Q: The target is a DUF5615 family PIN-like protein from Cytophagales: MKLLLDANLSYRLVKKLSDTFPDCLHVTRTGLPVPADDSMIWQWAKRNDYLIVTNDDDFYNLANLFGFPPNVVLLRMGNQSSSGVV
The starting binder is a nanobody, numbered sequentially: QVQLQESGGGLVQAGGSLRLSCAASGNVPIFLLSGWYRQAPGKERELVASIVIIGITNYADSVKGRFTISRDNAKNTVYLQMNSLKPEDTAVYYCAAASAGIVDIGGYSEKDYNYWGQGTQVTVSS

Structure prediction before any mutation:
């Protein structure tokens, strides 16, 4: 499973996902600008067949505008506790 | 066509344990979200447990500490280990999955699941 990890994820979560999913890629390793526009991230993930993992709910707007794929795991809401992941 | 099939239901005494399995068959997509729902007679169907593809789990307050959801990606199977069962856990248990979209860990609902099993009866006697 190819996971594209957004810049705003906690260090603990990034480490756990990288240890669990060897094909993880942090958004800073894509060659996109830092910071990258969310639309660039969306199109890059679509083109490269990545699932986006993010805290940023602006991805709802991108889904409405561009449609799926890519698929998204959004972590922003009331489940921000690291205990559910750890 | 994807089908979800539950197994492992049955009759058990209070304090006992059961393990439910949900196997997927057909042209199985990658599931972003898998879950167990239950419905007791005369009640609305409620979430019991869910697991996101990246390993994040969520549980109803009434089952926390007693139930554990897990996933075997190699077998396309989701499990619900139910320990310390109570008569209040008596219900039909349904597995469900979602294969596309946004999985919002704080805000997803029953409507976000694209696939549903037929259900398995769990009966806990006192």
């Amino acid at each position: 499973m190819k996971l594209l990890l957004d810049a705003n994820l906690s260090y603990r979560l990034v480490k756990k996902l990288s240890d669990t999913f060897p094909d993880c890629l942090h958004v800073t390793r894509t060659g996109l600008p830092v910071p990258a526009d969310d639309s660039m991230i969306w199109q890059w993930a679509k083109r490269n067949d990545y699932l986006i993992v993010t805290n940023d709910d602006d991805f709802y707007n991108l889904a409405n505008l561009f449609g799926f794929p890519p698929n998204v795991v959004l972590l922003r809401m009331g489940n921000q506790s690291s205990s559910g992941v750890v | 066509q994807v089908q979800l099939q539950e197994s492992g239901g049955g009759l058990v005494q209070a304090g006992g344990s059961l393990r439910l399995s949900c196997a997927a068959s057909g042209n199985v997509p990658i599931f972003l979200l898998s879950g167990w729902y239950r419905q007791a007679p005369g009640k609305e169907r409620e979430l019991v447990a869910s697991i996101v593809i990246i390993g994040i789990t969520n549980y109803a307050d009434s089952v926390k500490g007693r139930f554990t959801i897990s996933r075997d990606n190699a077998k396309n199977t989701v499990y619900l280990q139910m320990n310390s069962l109570k008569p209040e856990d008596t219900a039909v248990y349904y597995c469900a999955a979602a294969s596309a979209g946004i999985v919002d860990i704080g805000g997803y609902s029953e409507k976000d699941y694209n696939y549903w099993g037929q259900g398995t009866q769990v009966t806990v006697s006192s």

A: All structures and outcomes here come from prediction rather than measurement, so real binding may differ.

Q: What does Ile54Tyr in the binder's CDR2 do?

A: Predicted affinity is far lower. Ile54 nestles among the target's Leu3, Leu17, Val53 and Val73, whereas the variant cannot be placed reliably. This hydrophobic pocket probably suits a branched aliphatic side chain better than a large ring with a hydroxyl.

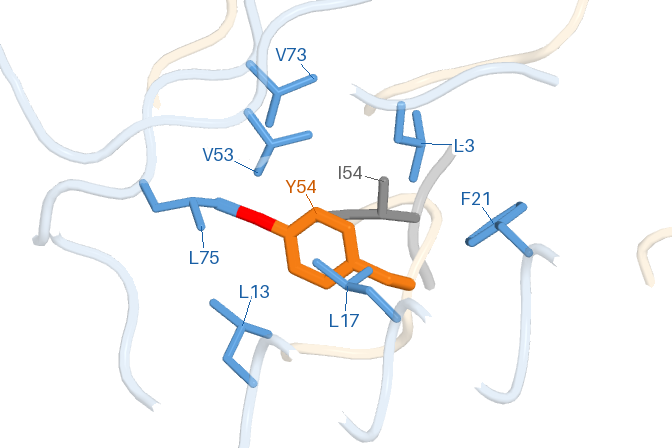
Ile54Tyr near the target's Leu3, Leu17, Val53 and Val73, with the old side chain gray, the new one orange and target residues blue. Throughout, dashed lines are the polar contacts of just the one model drawn; the text follows the consensus of the predictions, so the two can differ.

Q: How about Gly101Met, Ile102Leu and Asp104Asn together, in CDR3?

A: They score far below the incumbent, the best design so far, and yield no dependable pose. Originally, Gly101's backbone hydrogen-bonds to the target's Asn71 and Val72, Ile102 rests against Tyr60, Phe68 and Val72, and Asp104 hydrogen-bonds to Tyr60. Any of the substitutions could be responsible.

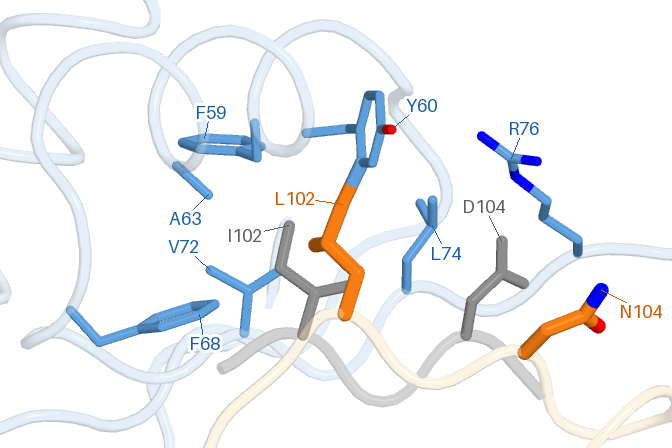
Ile102Leu and Asp104Asn beside the target's Tyr60, Phe68, Val72 and Leu74.

Q: And Gly101Glu with Ile102Arg and Ile105Ala?

A: This step is predicted to be severely damaging, with no convincing complex. Ile105 normally pairs its backbone with the target's Leu74 and leans on Leu75. Shortening it while introducing charges beside a largely hydrophobic surface seems unfavorable, though the effects cannot be separated.

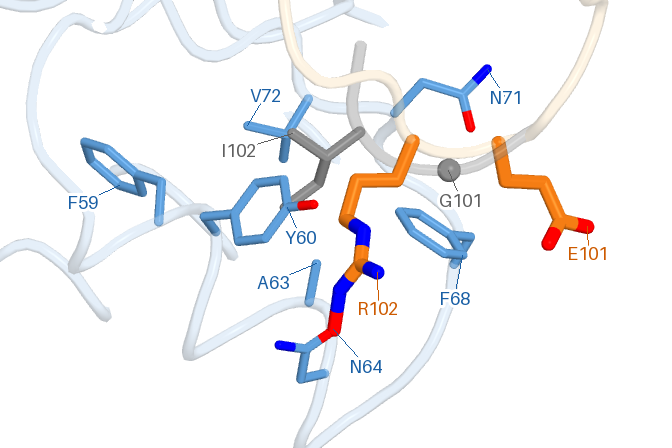
Ile102Arg and Gly101Glu with the target's Tyr60, Phe68, Asn71 and Val72.

Q: What happens with Ile54His?

A: It scores far below the incumbent, and its placement is uncertain. Histidine is smaller than tyrosine, but it too offers a flat ring with polar atoms to the target's pocket around Leu3 and Val73, suggesting that shape and hydrophobicity matter here.

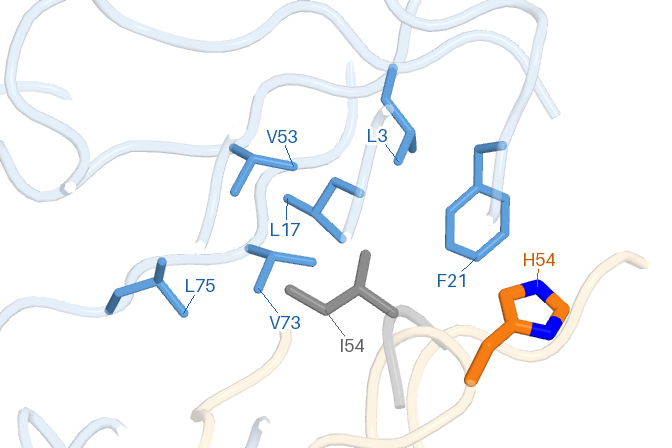
Ile54His laid onto the earlier design's pose, near the target's Leu3, Leu17, Val53 and Val73.

Q: What about Ile53Leu, Gly55Asp and Ile56Leu?

A: Predicted affinity is much lower, and no reliable pose emerges. In the incumbent, Ile53 contacts the target's Met1, Ile56 grazes Leu75, and Gly55 has no lasting partner. Such modest contacts hardly explain the drop; perhaps the substitutions distort the loop carrying Ile54.

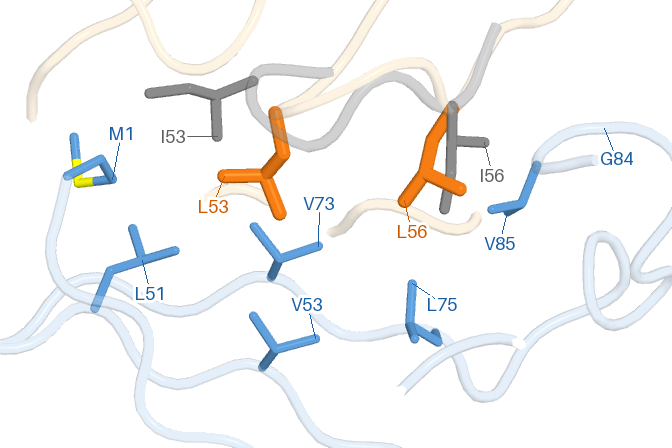
Ile53Leu and Ile56Leu laid onto the earlier design's pose, with the target's Met1, Leu75 and Val85.

Q: How does Gly106Asp fare?

A: It is predicted to be tolerated, scoring about level. Glycine only brushes the target's Asn79, while aspartate lies against Arg76, and the binder's Ser99 gains a backbone hydrogen bond to Asn71. These additions bring no clear benefit, so the incumbent stays.

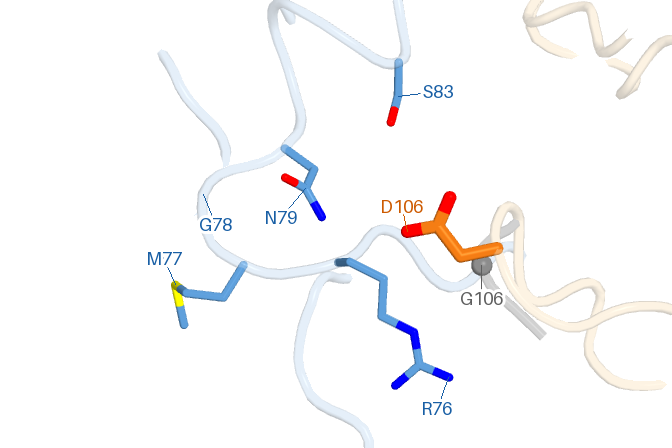
Gly106Asp near the target's Arg76 and Asn79.

Q: And Gly101Ile by itself?

A: That is predicted to be highly damaging, leaving no trustworthy pose. Glycine's backbone bonds to the target's Asn71 and Val72 may require a close approach or a conformation that side chains hinder. This also fits the steps containing methionine and glutamate here.

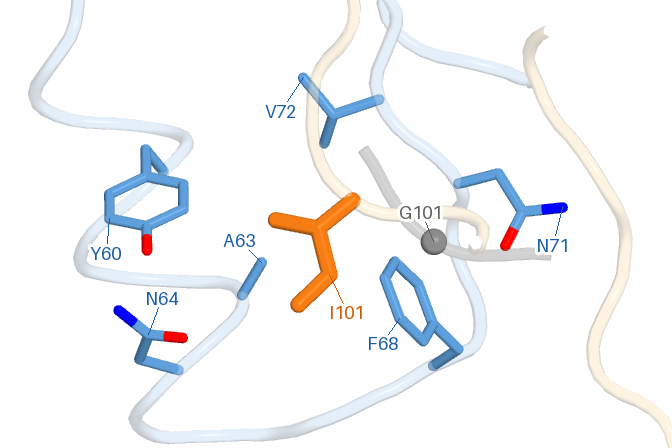
Gly101Ile beside the target's Phe68, Asn71 and Val72.

Q: What does Ala100Arg do?

A: Predicted affinity is higher, and this becomes the incumbent. Alanine scarcely reaches the target's Asn71, but arginine lies against Phe68, where its long chain and flat, charged tip can suit an aromatic ring. The binder's Ser99 also bonds to Asn71, but that brought no gain with Gly106Asp, so Phe68 is the likelier explanation.

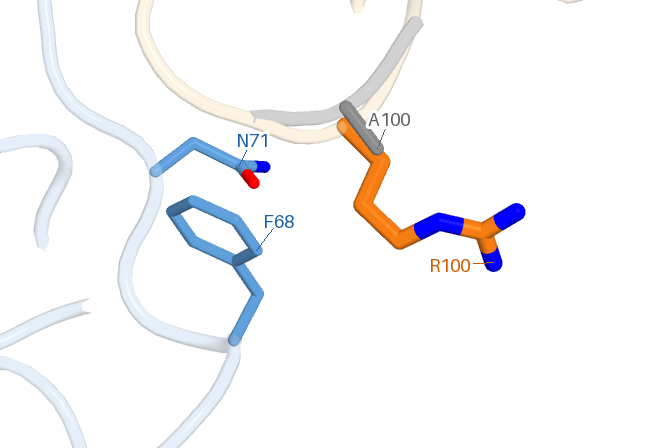
Ala100Arg with the target's Phe68 and Asn71.

Q: What follows from Ile105Thr?

A: It scores above the incumbent and is carried forward. Threonine keeps the backbone pairing with the target's Leu74 and the contact with Leu75, while adding hydrogen bonds to the backbone of Leu74 and Arg76. Its hydroxyl on a similarly branched side chain apparently outweighs the binder's Asp104 losing touch with Leu74.

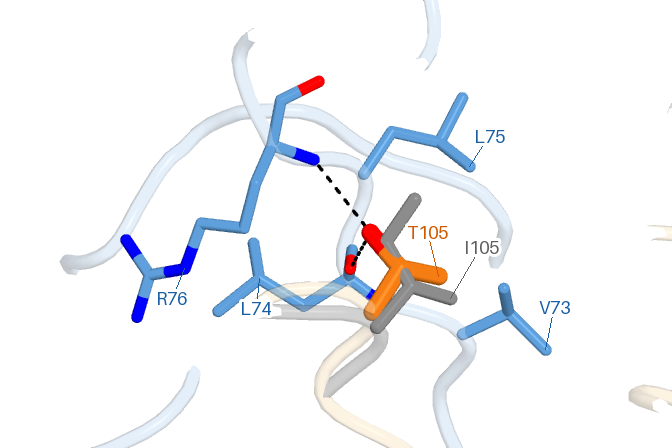
Ile105Thr alongside the target's Leu74, Leu75 and Arg76.

Q: How about Ile56Val?

A: Predicted affinity is essentially unchanged. Isoleucine skims the target's Leu75 and Gly84; valine pairs its backbone with Gly84 and touches Val85. The extra contact brings no evident advantage, and Ile56 stays.

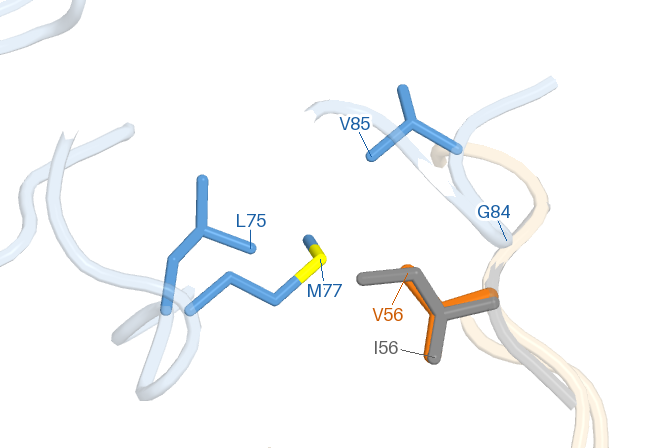
Ile56Val near the target's Leu75, Gly84 and Val85.

Q: And Leu32Gly in CDR1, combined with Ser99Met and Ile102Val?

A: The combination scores far below the incumbent. Position 32 loses the target's Leu51 and Asn71, position 99 trades its Asn71 bond for contact with Phe68, and position 102 keeps Tyr60 but exchanges Phe68 and Val72 for Arg76. The whole binder shifts, pulling its Ile54 off the target's Leu17. Smaller hydrophobic anchors may be the cause, but no substitution is isolated.

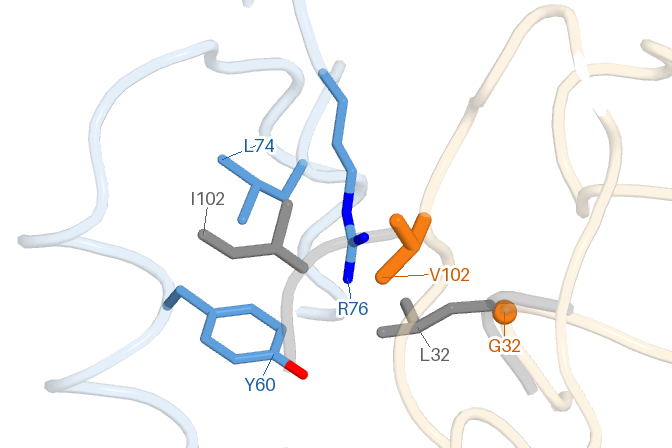
Ile102Val and Leu32Gly, with the old binder laid onto the new pose and the target's Tyr60, Leu74 and Arg76 drawn.

Q: What does Gly55Ala do?

A: It is predicted to be damaging. Glycine lightly touches the target's Gly84, Val85 and Val86, and alanine retains only Gly84. Those contacts are faint, so the cost may instead lie in a loop shape that favors glycine.

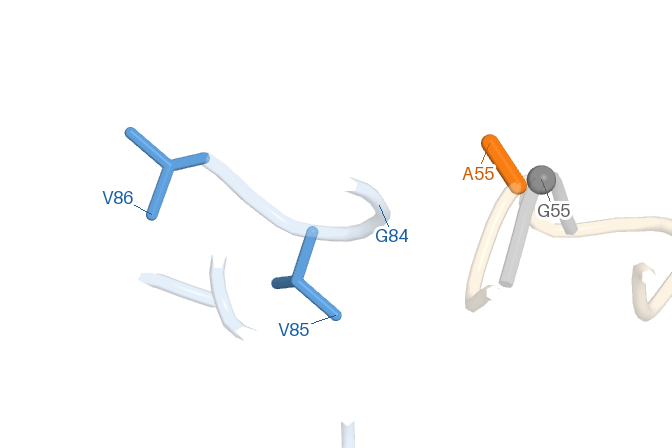
Gly55Ala beside the target's Gly84, Val85 and Val86.

Q: What about Val103Asn?

A: Predicted affinity is far lower. Valine's backbone pairs with the target's Val72 and Leu74; asparagine loses that pairing and meets Tyr60 instead. The binder's Asp104 also loses Tyr60, and its Val52 loses Val73. Valine favors extended strands more than asparagine does, which may explain how a side chain controls backbone bonds.

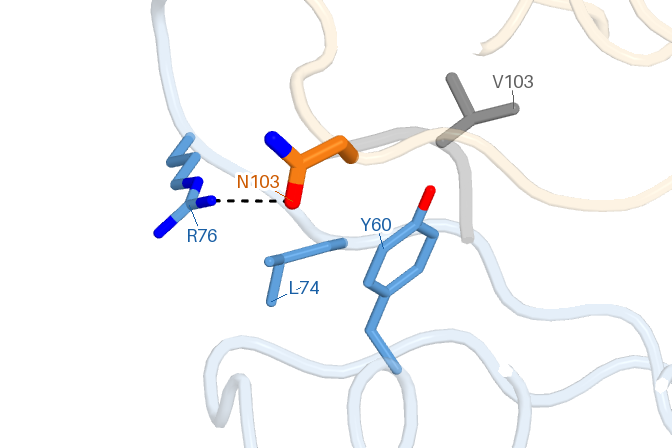
Val103Asn, with the old binder laid onto the new pose, near the target's Tyr60, Leu74 and Arg76.

Q: How do Asp104Thr, Gly106Leu and Tyr108Asp fare together?

A: They are predicted to be advantageous, and all enter the incumbent. Position 104 gives up a hydrogen bond to the target's Tyr60 and a salt bridge with Arg76, instead resting against Leu74 and Arg76. Leu106 settles on Arg76, which glycine hardly reached, while position 108 has no steady contact before or after.

Elsewhere, the binder's Ile54 picks up the target's Leu3, although Val52 loses Val73, Ser99 its bond to Asn71, and Thr105 its side-chain bond to Leu74. Better packing may outweigh these losses, but the credit belongs to the set.

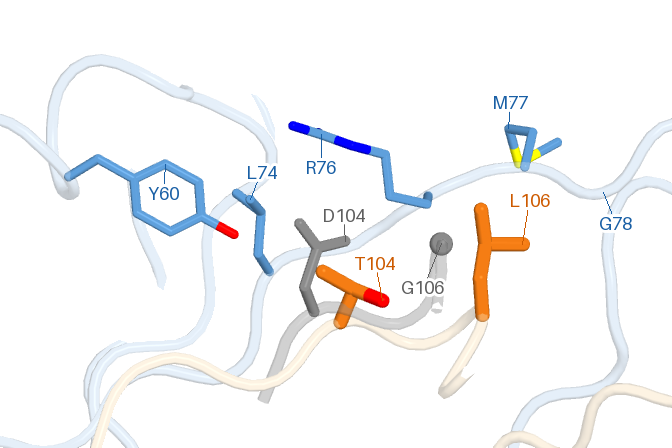
Asp104Thr and Gly106Leu with the target's Tyr60, Leu74 and Arg76.

Q: And Thr104Lys?

A: It scores below the incumbent. Lysine still touches the target's Leu74 and Arg76, but the binder's Ile54 loses Val53. A positive charge beside Arg76 may be unwelcome, as may a long, flexible side chain.

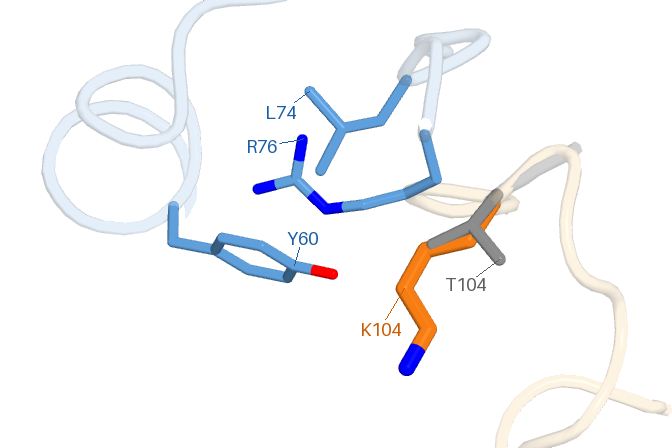
Thr104Lys near the target's Leu74 and Arg76.

Q: What happens with Gly55Ile, Ile56Val and Ile102Glu?

A: Predicted affinity is much lower, with no credible pose. In the incumbent, Gly55 has no steady partner, Ile56 touches the target's Val85, and Ile102 sits among Tyr60, Phe68, Val72 and Leu74. Ile56Val was tolerated earlier, so suspicion falls on replacing the glycine or burying a charge in that hydrophobic patch.

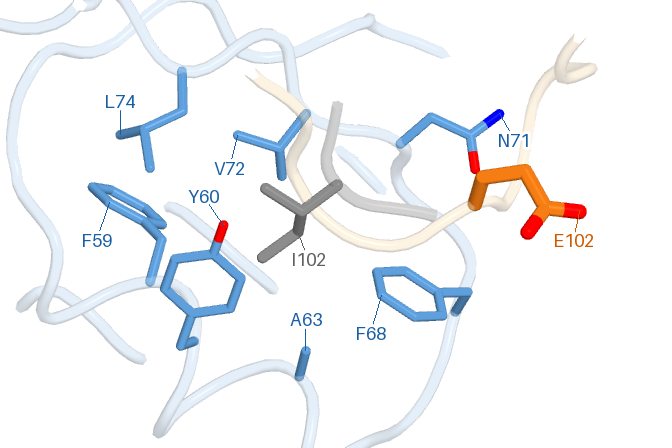
Ile102Glu laid onto the earlier design's pose, among the target's Tyr60, Phe68, Val72 and Leu74.

Q: How about Thr104Met?

A: It is predicted to be damaging, so threonine stays. Methionine keeps the target's Leu74 but loses Arg76. Since it is uncharged, a preference for a compact, branched side chain would explain both this and the lysine result better than charge alone.

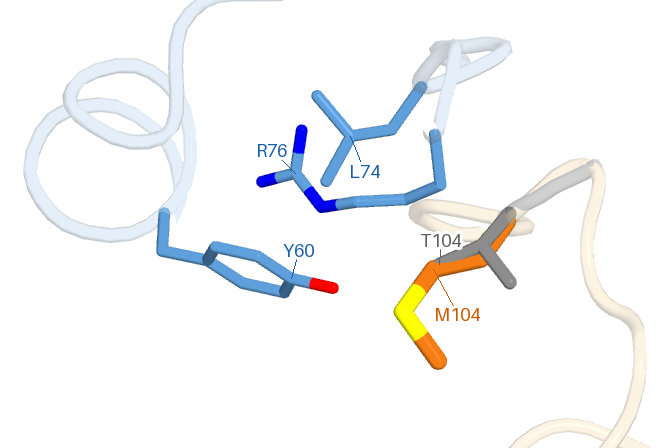
Thr104Met beside the target's Leu74 and Arg76.

Q: Which design is best overall?

A: The one carrying Ala100Arg, Asp104Thr, Ile105Thr, Gly106Leu and Tyr108Asp, with a confidently modelled interface and far higher predicted affinity than the start: QVQLQESGGGLVQAGGSLRLSCAASGNVPIFLLSGWYRQAPGKERELVASIVIIGITNYADSVKGRFTISRDNAKNTVYLQMNSLKPEDTAVYYCAAASRGIVTTLGDSEKDYNYWGQGTQVTVSS

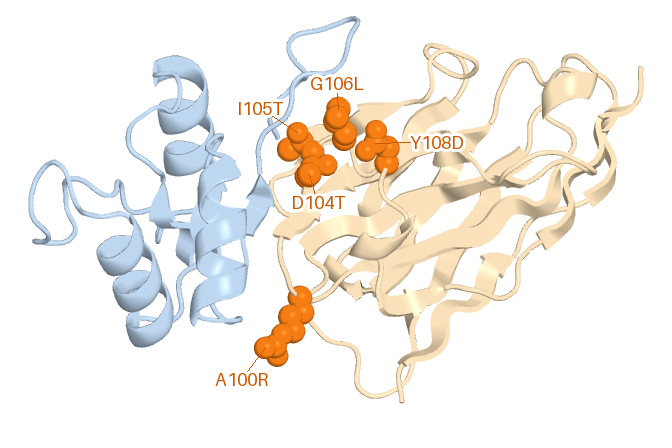
The final complex, with the target pale blue, the binder pale orange and side chains that differ from the start as orange spheres.

Q: What does this target want from a binder?

A: The predictions favor a CDR3 whose backbone pairs with the target's Val72 to Leu74 strand, using glycine at binder position 101, strand-forming valine at 103 and threonine at 105, whose hydroxyl also reaches the target's backbone. They favor aliphatic anchors on either side: Ile54 in the target's pocket of Leu3, Leu17, Phe21, Val53 and Val73, and Ile102 against Tyr60 and Phe68.

Around this core, the binder's Arg100 covers the target's Phe68, and Thr104 and Leu106 meet Arg76, though Leu106 is supported only in combination. The predictions disfavor polar rings at 54, replacing Gly55 or Gly101, asparagine at 103, long side chains at 104 and, less certainly, charge at 102.